Q: The target is a VOC family protein from Alphaproteobacteria: MADHGTFHWNELSTTDVEGAKAFYSEVVGWSYDEMPNMSGGTYWIAKSGDAMAGGLMDMPEAAPAGTPPHWMSYLAIDDVDSAIAKVPGLGGTVLVEAFDIPNIGRMAVIQDPQGAVISLMTPAAQG

The starting nanobody, numbered sequentially like the target, is: QVQLQESGGGLVQAGGSLRLSCAASGHTYSVNVMGWFRQAPGKEREFVGAIVLSDGRTSYADSVKDRFTISRDNAKNTVYLEMNNLKPEDTAVYYCAAYYGVGPYGYFRPGPAYWGQGTQVTVSS

Backbone model:
């Protein structure tokens, strides 16, 4: 259902999410909705008017120590497994092999030959 | 760390109903997907169903679809598995599981990162 080869989502991992919210509010004019979950407001959905623009969150504990603040892009891919199978032969690296998260999708993380990191995913179908 | 504690297991007659609970504590802000698995004697652990905590979307294994329902109470950091029309084949230890991940896509890791100790469900014929 996602358009293969297009960006599906973009999200910021940062050391000061409240500071980032204030910054992008001034620079871009974003507003924010708190994403509801069990843990409470640790993830924010940025909006441009009513349109969803992306996510902002504090650096997750799963990130390696010292990881700088960064944006992560998620590319929609019809078949993540077929896509990542090509990566080593083209000089890239599969940083995280393909895996499923129920109701979210199937995803992998790759690095291109020049060192840029991006996530690939087949989003779960919306019912 | 996230700790998961199941409750509500027990003995029930075929055709009966039972509700399991799973209370989460600790760093629950790092969990947006929780699920239920089960393991019958001599069998591998199998997926039963899962829920996205932020929006309530659910999915189920075919063998339990239409009989089991997963719900959540985010204020209590608790998910539930309501099991209806139970069959002897549903006899198993039921485990609550949580997937590491923040937001809709942020830093998910392969497979469940956290597991409960399990609760026994026994369905008599």
């Amino acid at each position: 259902m996602a358009d293969h080869g297009t960006f599906h989502w973009n999200e910021l991992s940062t050391t000061d999410v409240e500071g980032a919210k204030a910054f992008y509010s001034e620079v871009v004019g974003w507003s924010y909705d708190e994403m509801p979950n069990m843990s409470g407001g640790t993830y924010w959905i940025a909006k441009s008017g009513d349109a969803m623009a992306g996510g902002l969150m504090d650096m997750p504990e799963a990130a390696p120590a010292g990881t700088p603040p960064h944006w992560m892009s998620y590319l929609a891919i019809d078949d993540v497994d077929s896509a990542i199978a090509k990566v080593p032969g083209l000089g890239g690296t599969v940083l995280v092999e393909a895996f499923d998260i129920p109701n979210i999708g199937r995803m992998a993380v790759i690095q291109d030959p020049q060192g840029a990191v991006i996530s690939l995913m087949t989003p779960a179908a919306q019912g | 760390q996230v700790q998961l504690q199941e409750s509500g297991g027990g003995l029930v007659q075929a055709g009966g109903s039972l509700r399991l609970s799973c209370a989460a504590s600790g760093h629950t802000y790092s969990v947006n997907v929780m699920g239920w698995f089960r393991q019958a004697p001599g069998k591998e652990r199998e997926f039963v169903g899962a829920i996205v905590l932020s929006d309530g979307r659910t999915s189920y294994a075919d063998s339990v679809k239409d009989r089991f329902t997963i719900s959540r109470d985010n204020a209590k950091n608790t998910v539930y598995l309501e099991m209806n029309n139970l069959k002897p084949e549903d006899t198993a230890v039921y485990y609550c599981a949580a997937y590491y991940g923040v937001g809709p896509y942020g830093y998910f890791r392969p497979g469940p990162a956290y597991w409960g100790q399990g609760t026994q469900v026994t369905v008599s014929s």

A: Every structure and outcome here is a computed prediction, with no measured affinity behind it.

Q: What does Y105S+R109F do to the starting design?

A: Predicted affinity falls sharply, and the mutant has no reliable pose. In CDR3, Tyr105 hydrogen-bonds to the target's His8 and lies against its Trp9, Tyr74, Ile104 and Met121. Serine is probably too small to fill that space, though the peripheral Arg109 changes too. The starting design remains the reference, which only a better mutant replaces.

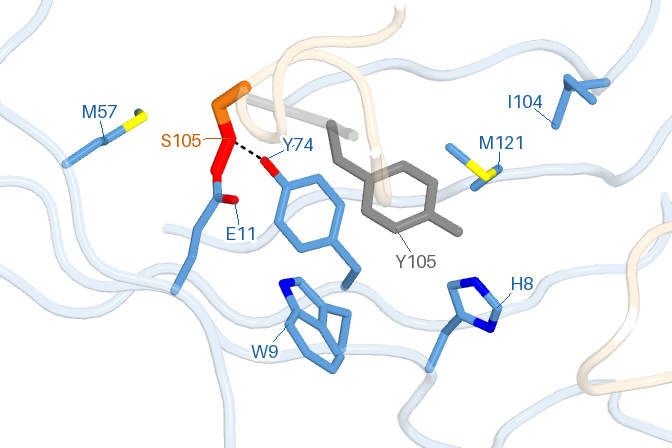
Y105S near the target's His8, Trp9 and Tyr74, with old side chains gray, new ones orange and target residues blue. The close-ups each come from a single predicted structure, whose polar contacts are dashed; a bond that most other predictions lack is treated as absent in the text.

Q: What about H27Y+P110A?

A: This is a much poorer predicted binder, with no trustworthy placement. His27 in CDR1 only grazes the target's Glu61, while Pro110 in CDR3 rests on its Phe99. Alanine may weaken that contact and loosen the loop, but the two mutations cannot be separated.

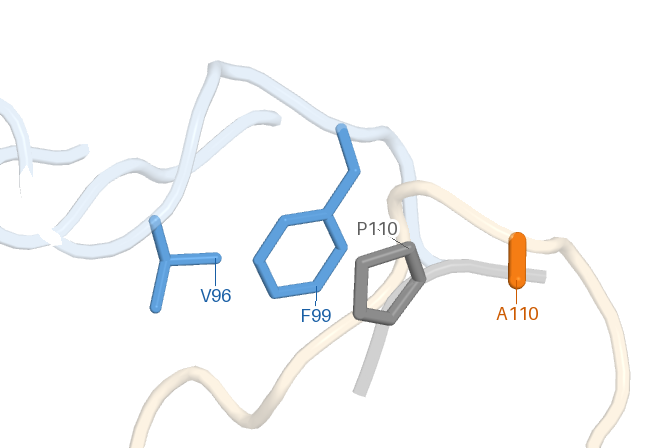
P110A on the reference pose, near the target's Val96 and Phe99.

Q: How does Y107I+F108Y fare?

A: Predicted affinity is about level, so the reference stays. In CDR3, Ile107 keeps the target's Met57, trades its Pro60 and Ala63 for Glu11, and makes backbone hydrogen bonds to its Glu11 and Tyr74. Tyr108 covers the same hydrophobic patch as Phe108: the target's Phe99, Ile101, Ile104 and Met107. The binder's Tyr105, however, loses its hydrogen bond to His8 and its packing with Tyr74 and Ile104. Gains and losses may cancel.

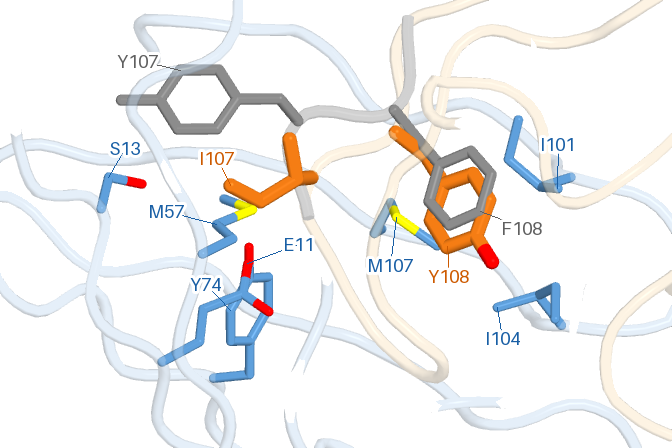
Y107I+F108Y with the target's Glu11, Met57, Tyr74, Ile101 and Met107.

Q: And T28H+Y29N, in CDR1?

A: By the model, the mutant is far less likely to bind, and its position is uncertain. Thr28 only brushes the target's Met38 and Ser39, and Tyr29 its Ser39 and Thr42. Such light contacts do not explain the result.

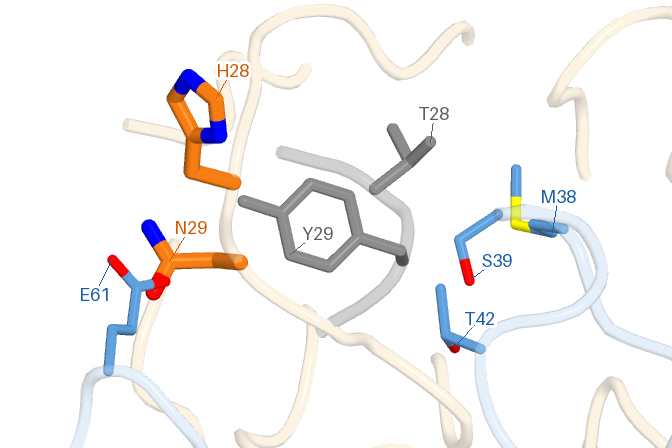
T28H+Y29N on the reference pose, beside the target's Met38, Ser39 and Thr42.

Q: What happens with T28S+G103F?

A: The pair is expected to hurt badly, leaving no dependable pose. Serine is a modest change at the binder's Thr28. Gly103, in CDR3, sits just off the target's Met35 and Tyr43, where a phenyl ring could clash or distort the loop, although that effect is not isolated.

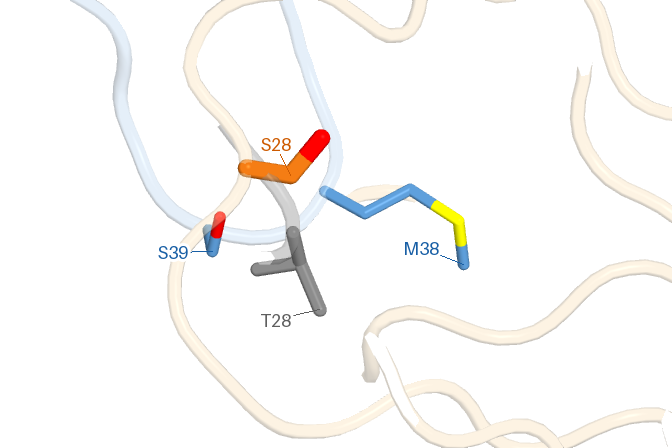
T28S beside the target's Met38 and Ser39.

Q: What is predicted for Y99G+F108T?

A: Modelled affinity drops steeply, and no convincing complex emerges. The binder's Tyr99 lies against the target's Ile101 and Pro102, and its Phe108 covers the neighboring patch around the target's Phe99. Removing both CDR3 rings probably leaves too little nonpolar surface to bury there.

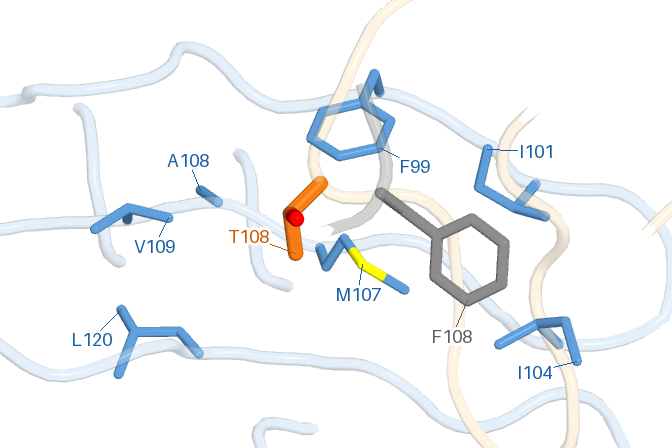
F108T on the reference pose, facing the target's Phe99, Ile101, Ile104 and Met107.

Q: How about R57L+Y100H?

A: It is a far poorer predicted binder whose pose is unresolved. Arg57 in CDR2 hydrogen-bonds to the backbone of the target's Asn103, which leucine's side chain cannot do. Tyr100 in CDR3 touches the target's Ala62 and bonds to its backbone, perhaps beyond histidine's reach. Either loss could matter.

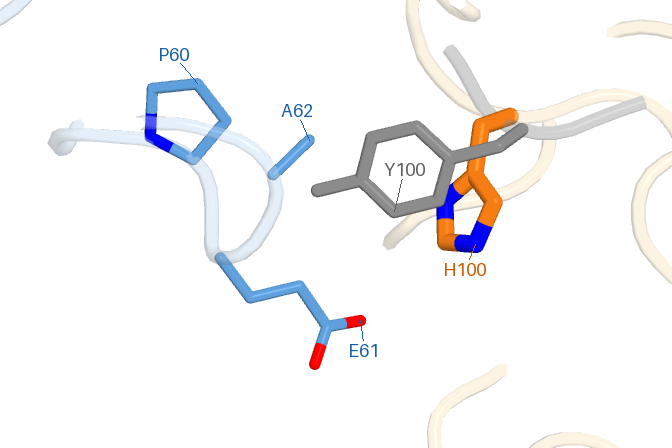
Y100H on the reference pose, near the target's Pro60, Glu61 and Ala62.

Q: What comes of Y107F+F108Y?

A: Predicted affinity rises, and this mutant becomes the reference. Phe107 gives up the target's Met57 but keeps its Pro60 and Ala63, adds Ala62, and makes a backbone hydrogen bond to its Tyr74. Tyr108 retains the hydrophobic patch. Since Y107I+F108Y brings no gain, a ring at 107 seems to suit the target's loop better than a branched chain when paired with Tyr108.

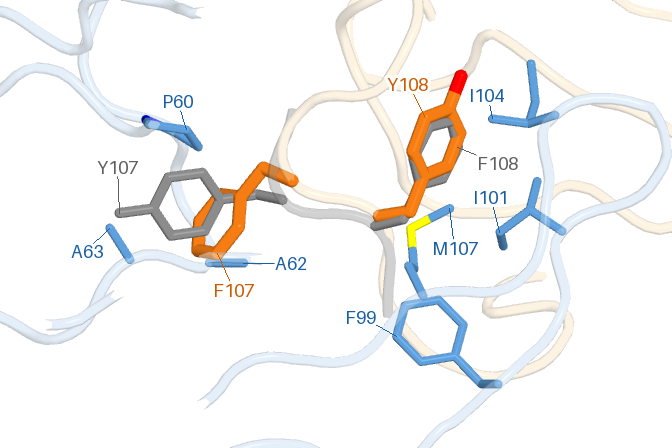
Y107F+F108Y with the target's Pro60, Ala62, Ala63, Phe99 and Ile101.

Q: Where does Y108L+P110I lead?

A: To a much lower predicted affinity and no credible pose. The binder's Tyr108 and Pro110 both meet the target's Phe99. The replacements are hydrophobic, so greasiness alone seems insufficient: the flat ring, proline's rigidity or both may be needed.

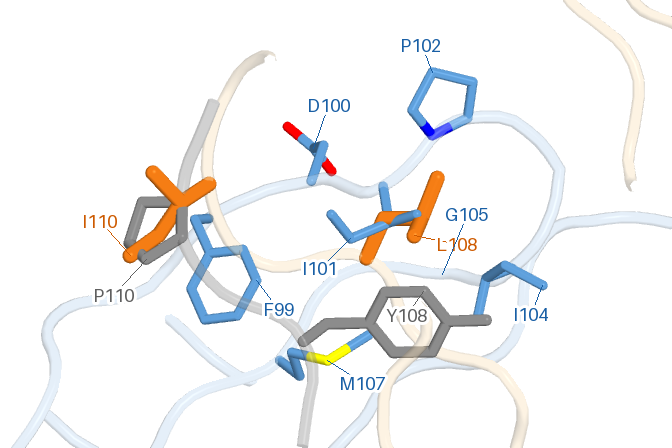
Y108L+P110I on the reference pose, near the target's Phe99, Ile101 and Met107.

Q: What does the model make of T28I+V102W?

A: It finds binding far less likely and cannot place the mutant reliably. In this reference, Thr28 touches the target's Met38 and hydrogen-bonds to its Ser39, and isoleucine lacks the hydroxyl for such a bond. Val102 in CDR3 sits against the target's Met57, where tryptophan may be too bulky.

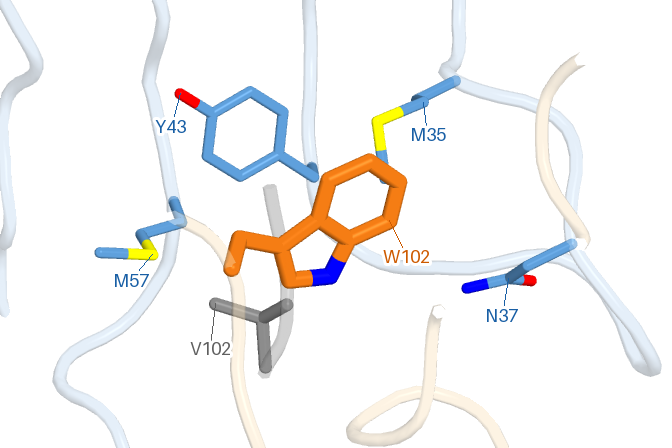
V102W on the reference pose, among the target's Met35, Tyr43 and Met57.

Q: And R57Y+Y105M?

A: Predicted affinity falls a long way. The binder's Tyr57 touches the target's Asn103 but loses arginine's hydrogen bond. Met105 still meets the target's His8, Trp9, Tyr74 and Met121, yet loses Ile104 and the hydrogen bond to His8. New backbone bonds, from Met105 to the target's Tyr74 and from Gly106 to its Glu11, apparently do not compensate.

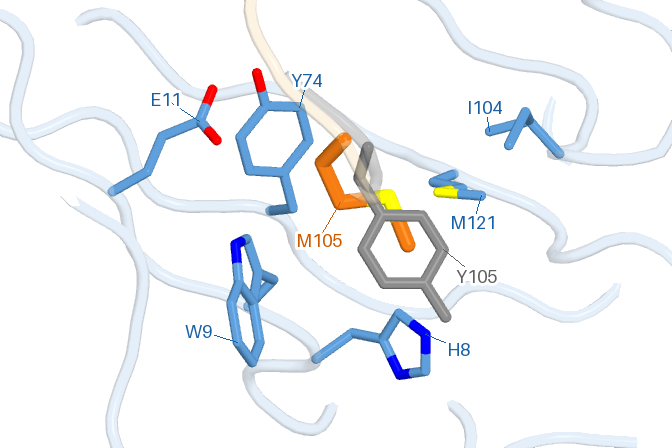
Y105M among the target's His8, Trp9, Tyr74, Ile104 and Met121.

Q: What is the effect of G106S+P110S?

A: These CDR3 mutations are expected to hurt greatly, and the pose becomes doubtful. Gly106 lies just off the target's Glu11 and Tyr74, and Pro110 leans on its Phe99. Glycine permits unusual backbone angles and proline restricts them, so serines may upset the loop's shape.

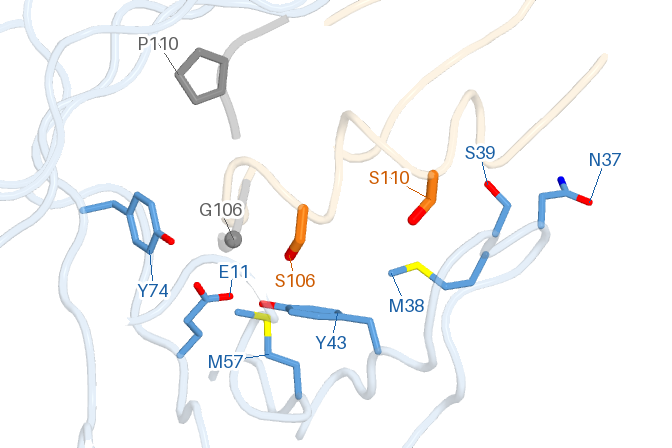
G106S+P110S with the target's Glu11, Tyr43, Met57 and Tyr74.

Q: How does Y108R+R109Q compare?

A: It is a much poorer predicted binder. Arg108 still reaches the target's Phe99, Ile101 and Met107, though not its Ile104, while Gln109 stays as peripheral as Arg109. The binder's Val102 gains a contact with the target's Tyr43. The likeliest cost is a charge replacing a ring on a hydrophobic patch.

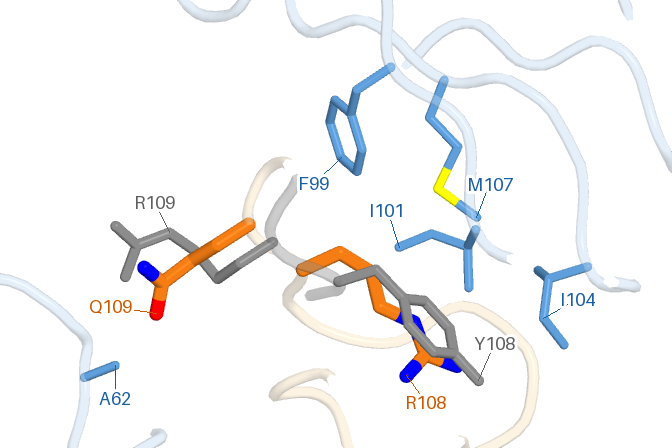
Y108R+R109Q near the target's Ala62, Phe99, Ile101, Ile104 and Met107.

Q: What about T58D+F107Y?

A: This is a better predicted binder and becomes the reference. The restored Tyr107 regains the target's Met57 and keeps its Pro60, Ala62 and Ala63, but drops the backbone bond to its Tyr74. In CDR2, Asp58 only skims the target's Asn103, as threonine does, while Arg57 now packs against that residue. The binder's Tyr100 loses its hydrogen bond to Ala62. Broader packing may explain the gain, but neither mutation can take sole credit.

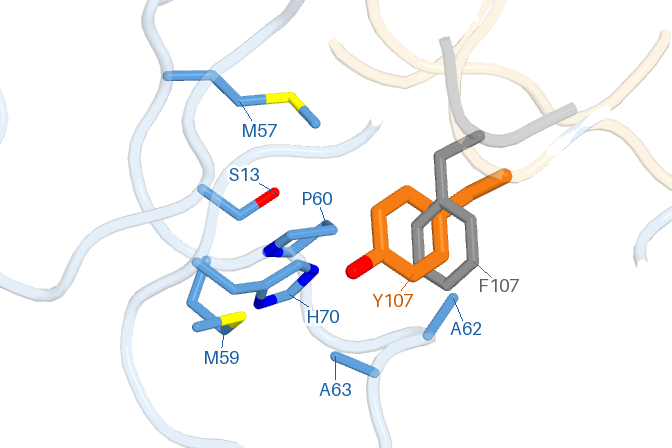
F107Y beside the target's Met57, Pro60, Ala62 and Ala63.

Q: What follows from N32H+S59I?

A: Computed affinity falls heavily, with no settled pose. Ser59 in CDR2 hydrogen-bonds to the target's Asn103, and isoleucine replaces its hydroxyl with nonpolar bulk. That is a plausible cause, though Asn32 in CDR1, at the fringe of the target's Met35, also changes.

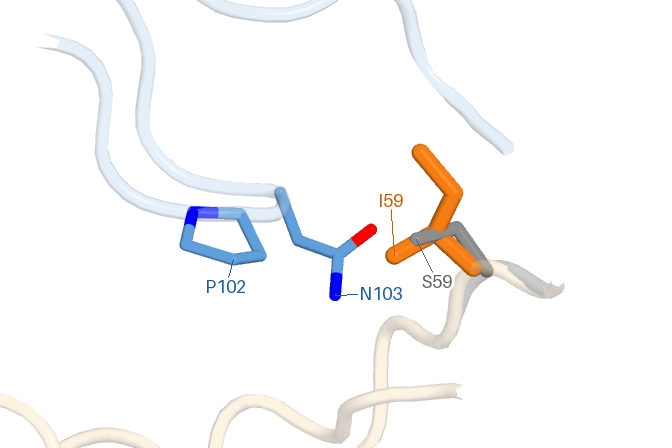
S59I on the reference pose, next to the target's Pro102 and Asn103.

Q: And L53D+Y99V?

A: The mutant is much less likely to bind, by the model, and has no clear docking position. Leu53 in CDR2 contacts the target's Met38, a poor partner for charged aspartate. Valine at binder position 99 probably covers less of the target's Ile101 and Pro102 than tyrosine does.

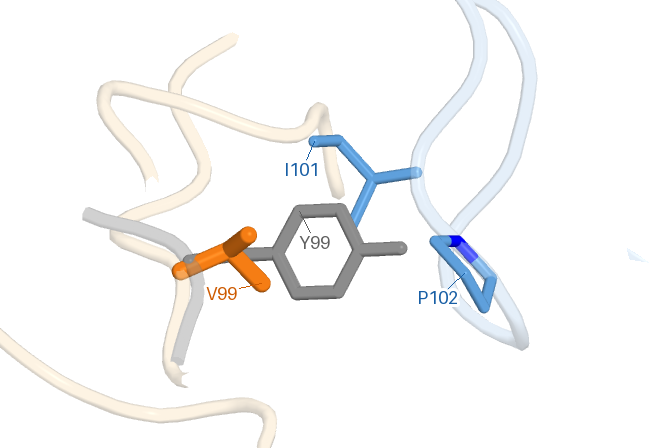
Y99V on the reference pose, facing the target's Ile101 and Pro102.

Q: How does Y100Q+Y107L turn out?

A: It is expected to hurt severely, and the complex is poorly defined. The binder's Tyr100 meets the target's Ala62, and Tyr107 spans its Met57, Pro60, Ala62 and Ala63. Losing both rings may release that loop. Ile107 is tolerated in an earlier mutant, so the missing ring at 107 may not be enough to explain it.

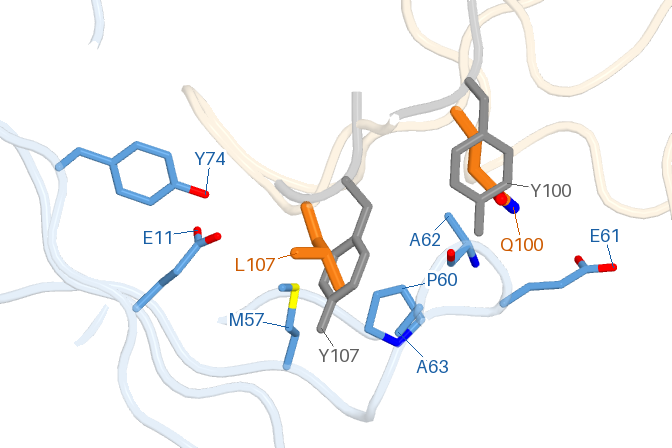
Y100Q+Y107L near the target's Met57, Pro60, Ala62 and Ala63.

Q: What does V52G+Y108F do?

A: Predicted affinity drops markedly, and no firm pose remains. Val52 in CDR2 sits against the target's Asn103 and Ile104, where glycine would leave a gap. Tyr108 now contacts the target's Phe99, Ile101 and Met107. Phenylalanine covers that patch in the starting design, so suspicion falls mainly on V52G, without proof.

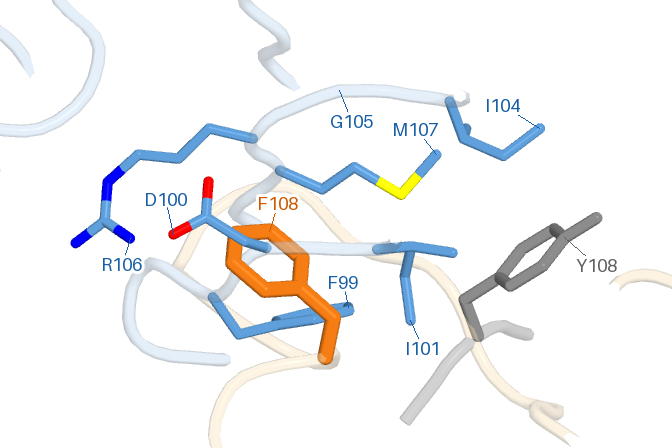
Y108F on the reference pose, near the target's Phe99, Ile101 and Met107.

Q: Which design comes out best overall?

A: The one carrying T58D+F108Y, with position 107 back at tyrosine. It is a far better predicted binder than the start, although its modelled interface is only moderately certain. Its sequence is: QVQLQESGGGLVQAGGSLRLSCAASGHTYSVNVMGWFRQAPGKEREFVGAIVLSDGRDSYADSVKDRFTISRDNAKNTVYLEMNNLKPEDTAVYYCAAYYGVGPYGYYRPGPAYWGQGTQVTVSS

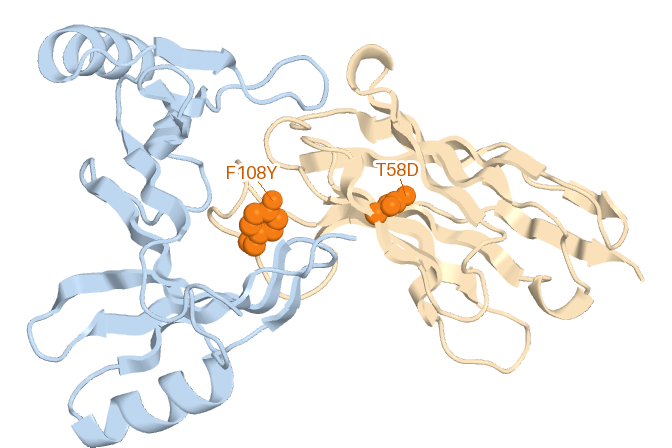
The final complex, with the target pale blue, the binder pale orange and the side chains changed by T58D+F108Y as orange spheres.

Q: What does this target want from a binder?

A: The predictions favor an aromatic CDR3 over the target's hydrophobic surfaces. That means Tyr105 by the target's His8, Trp9 and Tyr74, Tyr108 on its Phe99, Ile101 and Met107, and Tyr99 on its Ile101 and Pro102. Tyr100 and a tyrosine or phenylalanine at 107 cover the target's loop around Ala62.

In CDR2, they favor nonpolar Val52 by the target's Ile104 and Leu53 by its Met38, with Arg57 and Ser59 hydrogen-bonding to its Asn103. Asp58 belongs to the best design, but its own contribution is unclear.

They disfavor shrinking the rings, placing charge on hydrophobic patches, removing those hydrogen bonds, enlarging the binder's Val102, Gly103 or Gly106, and replacing its Pro110. Because every mutant changes two residues, each single-position preference remains an inference.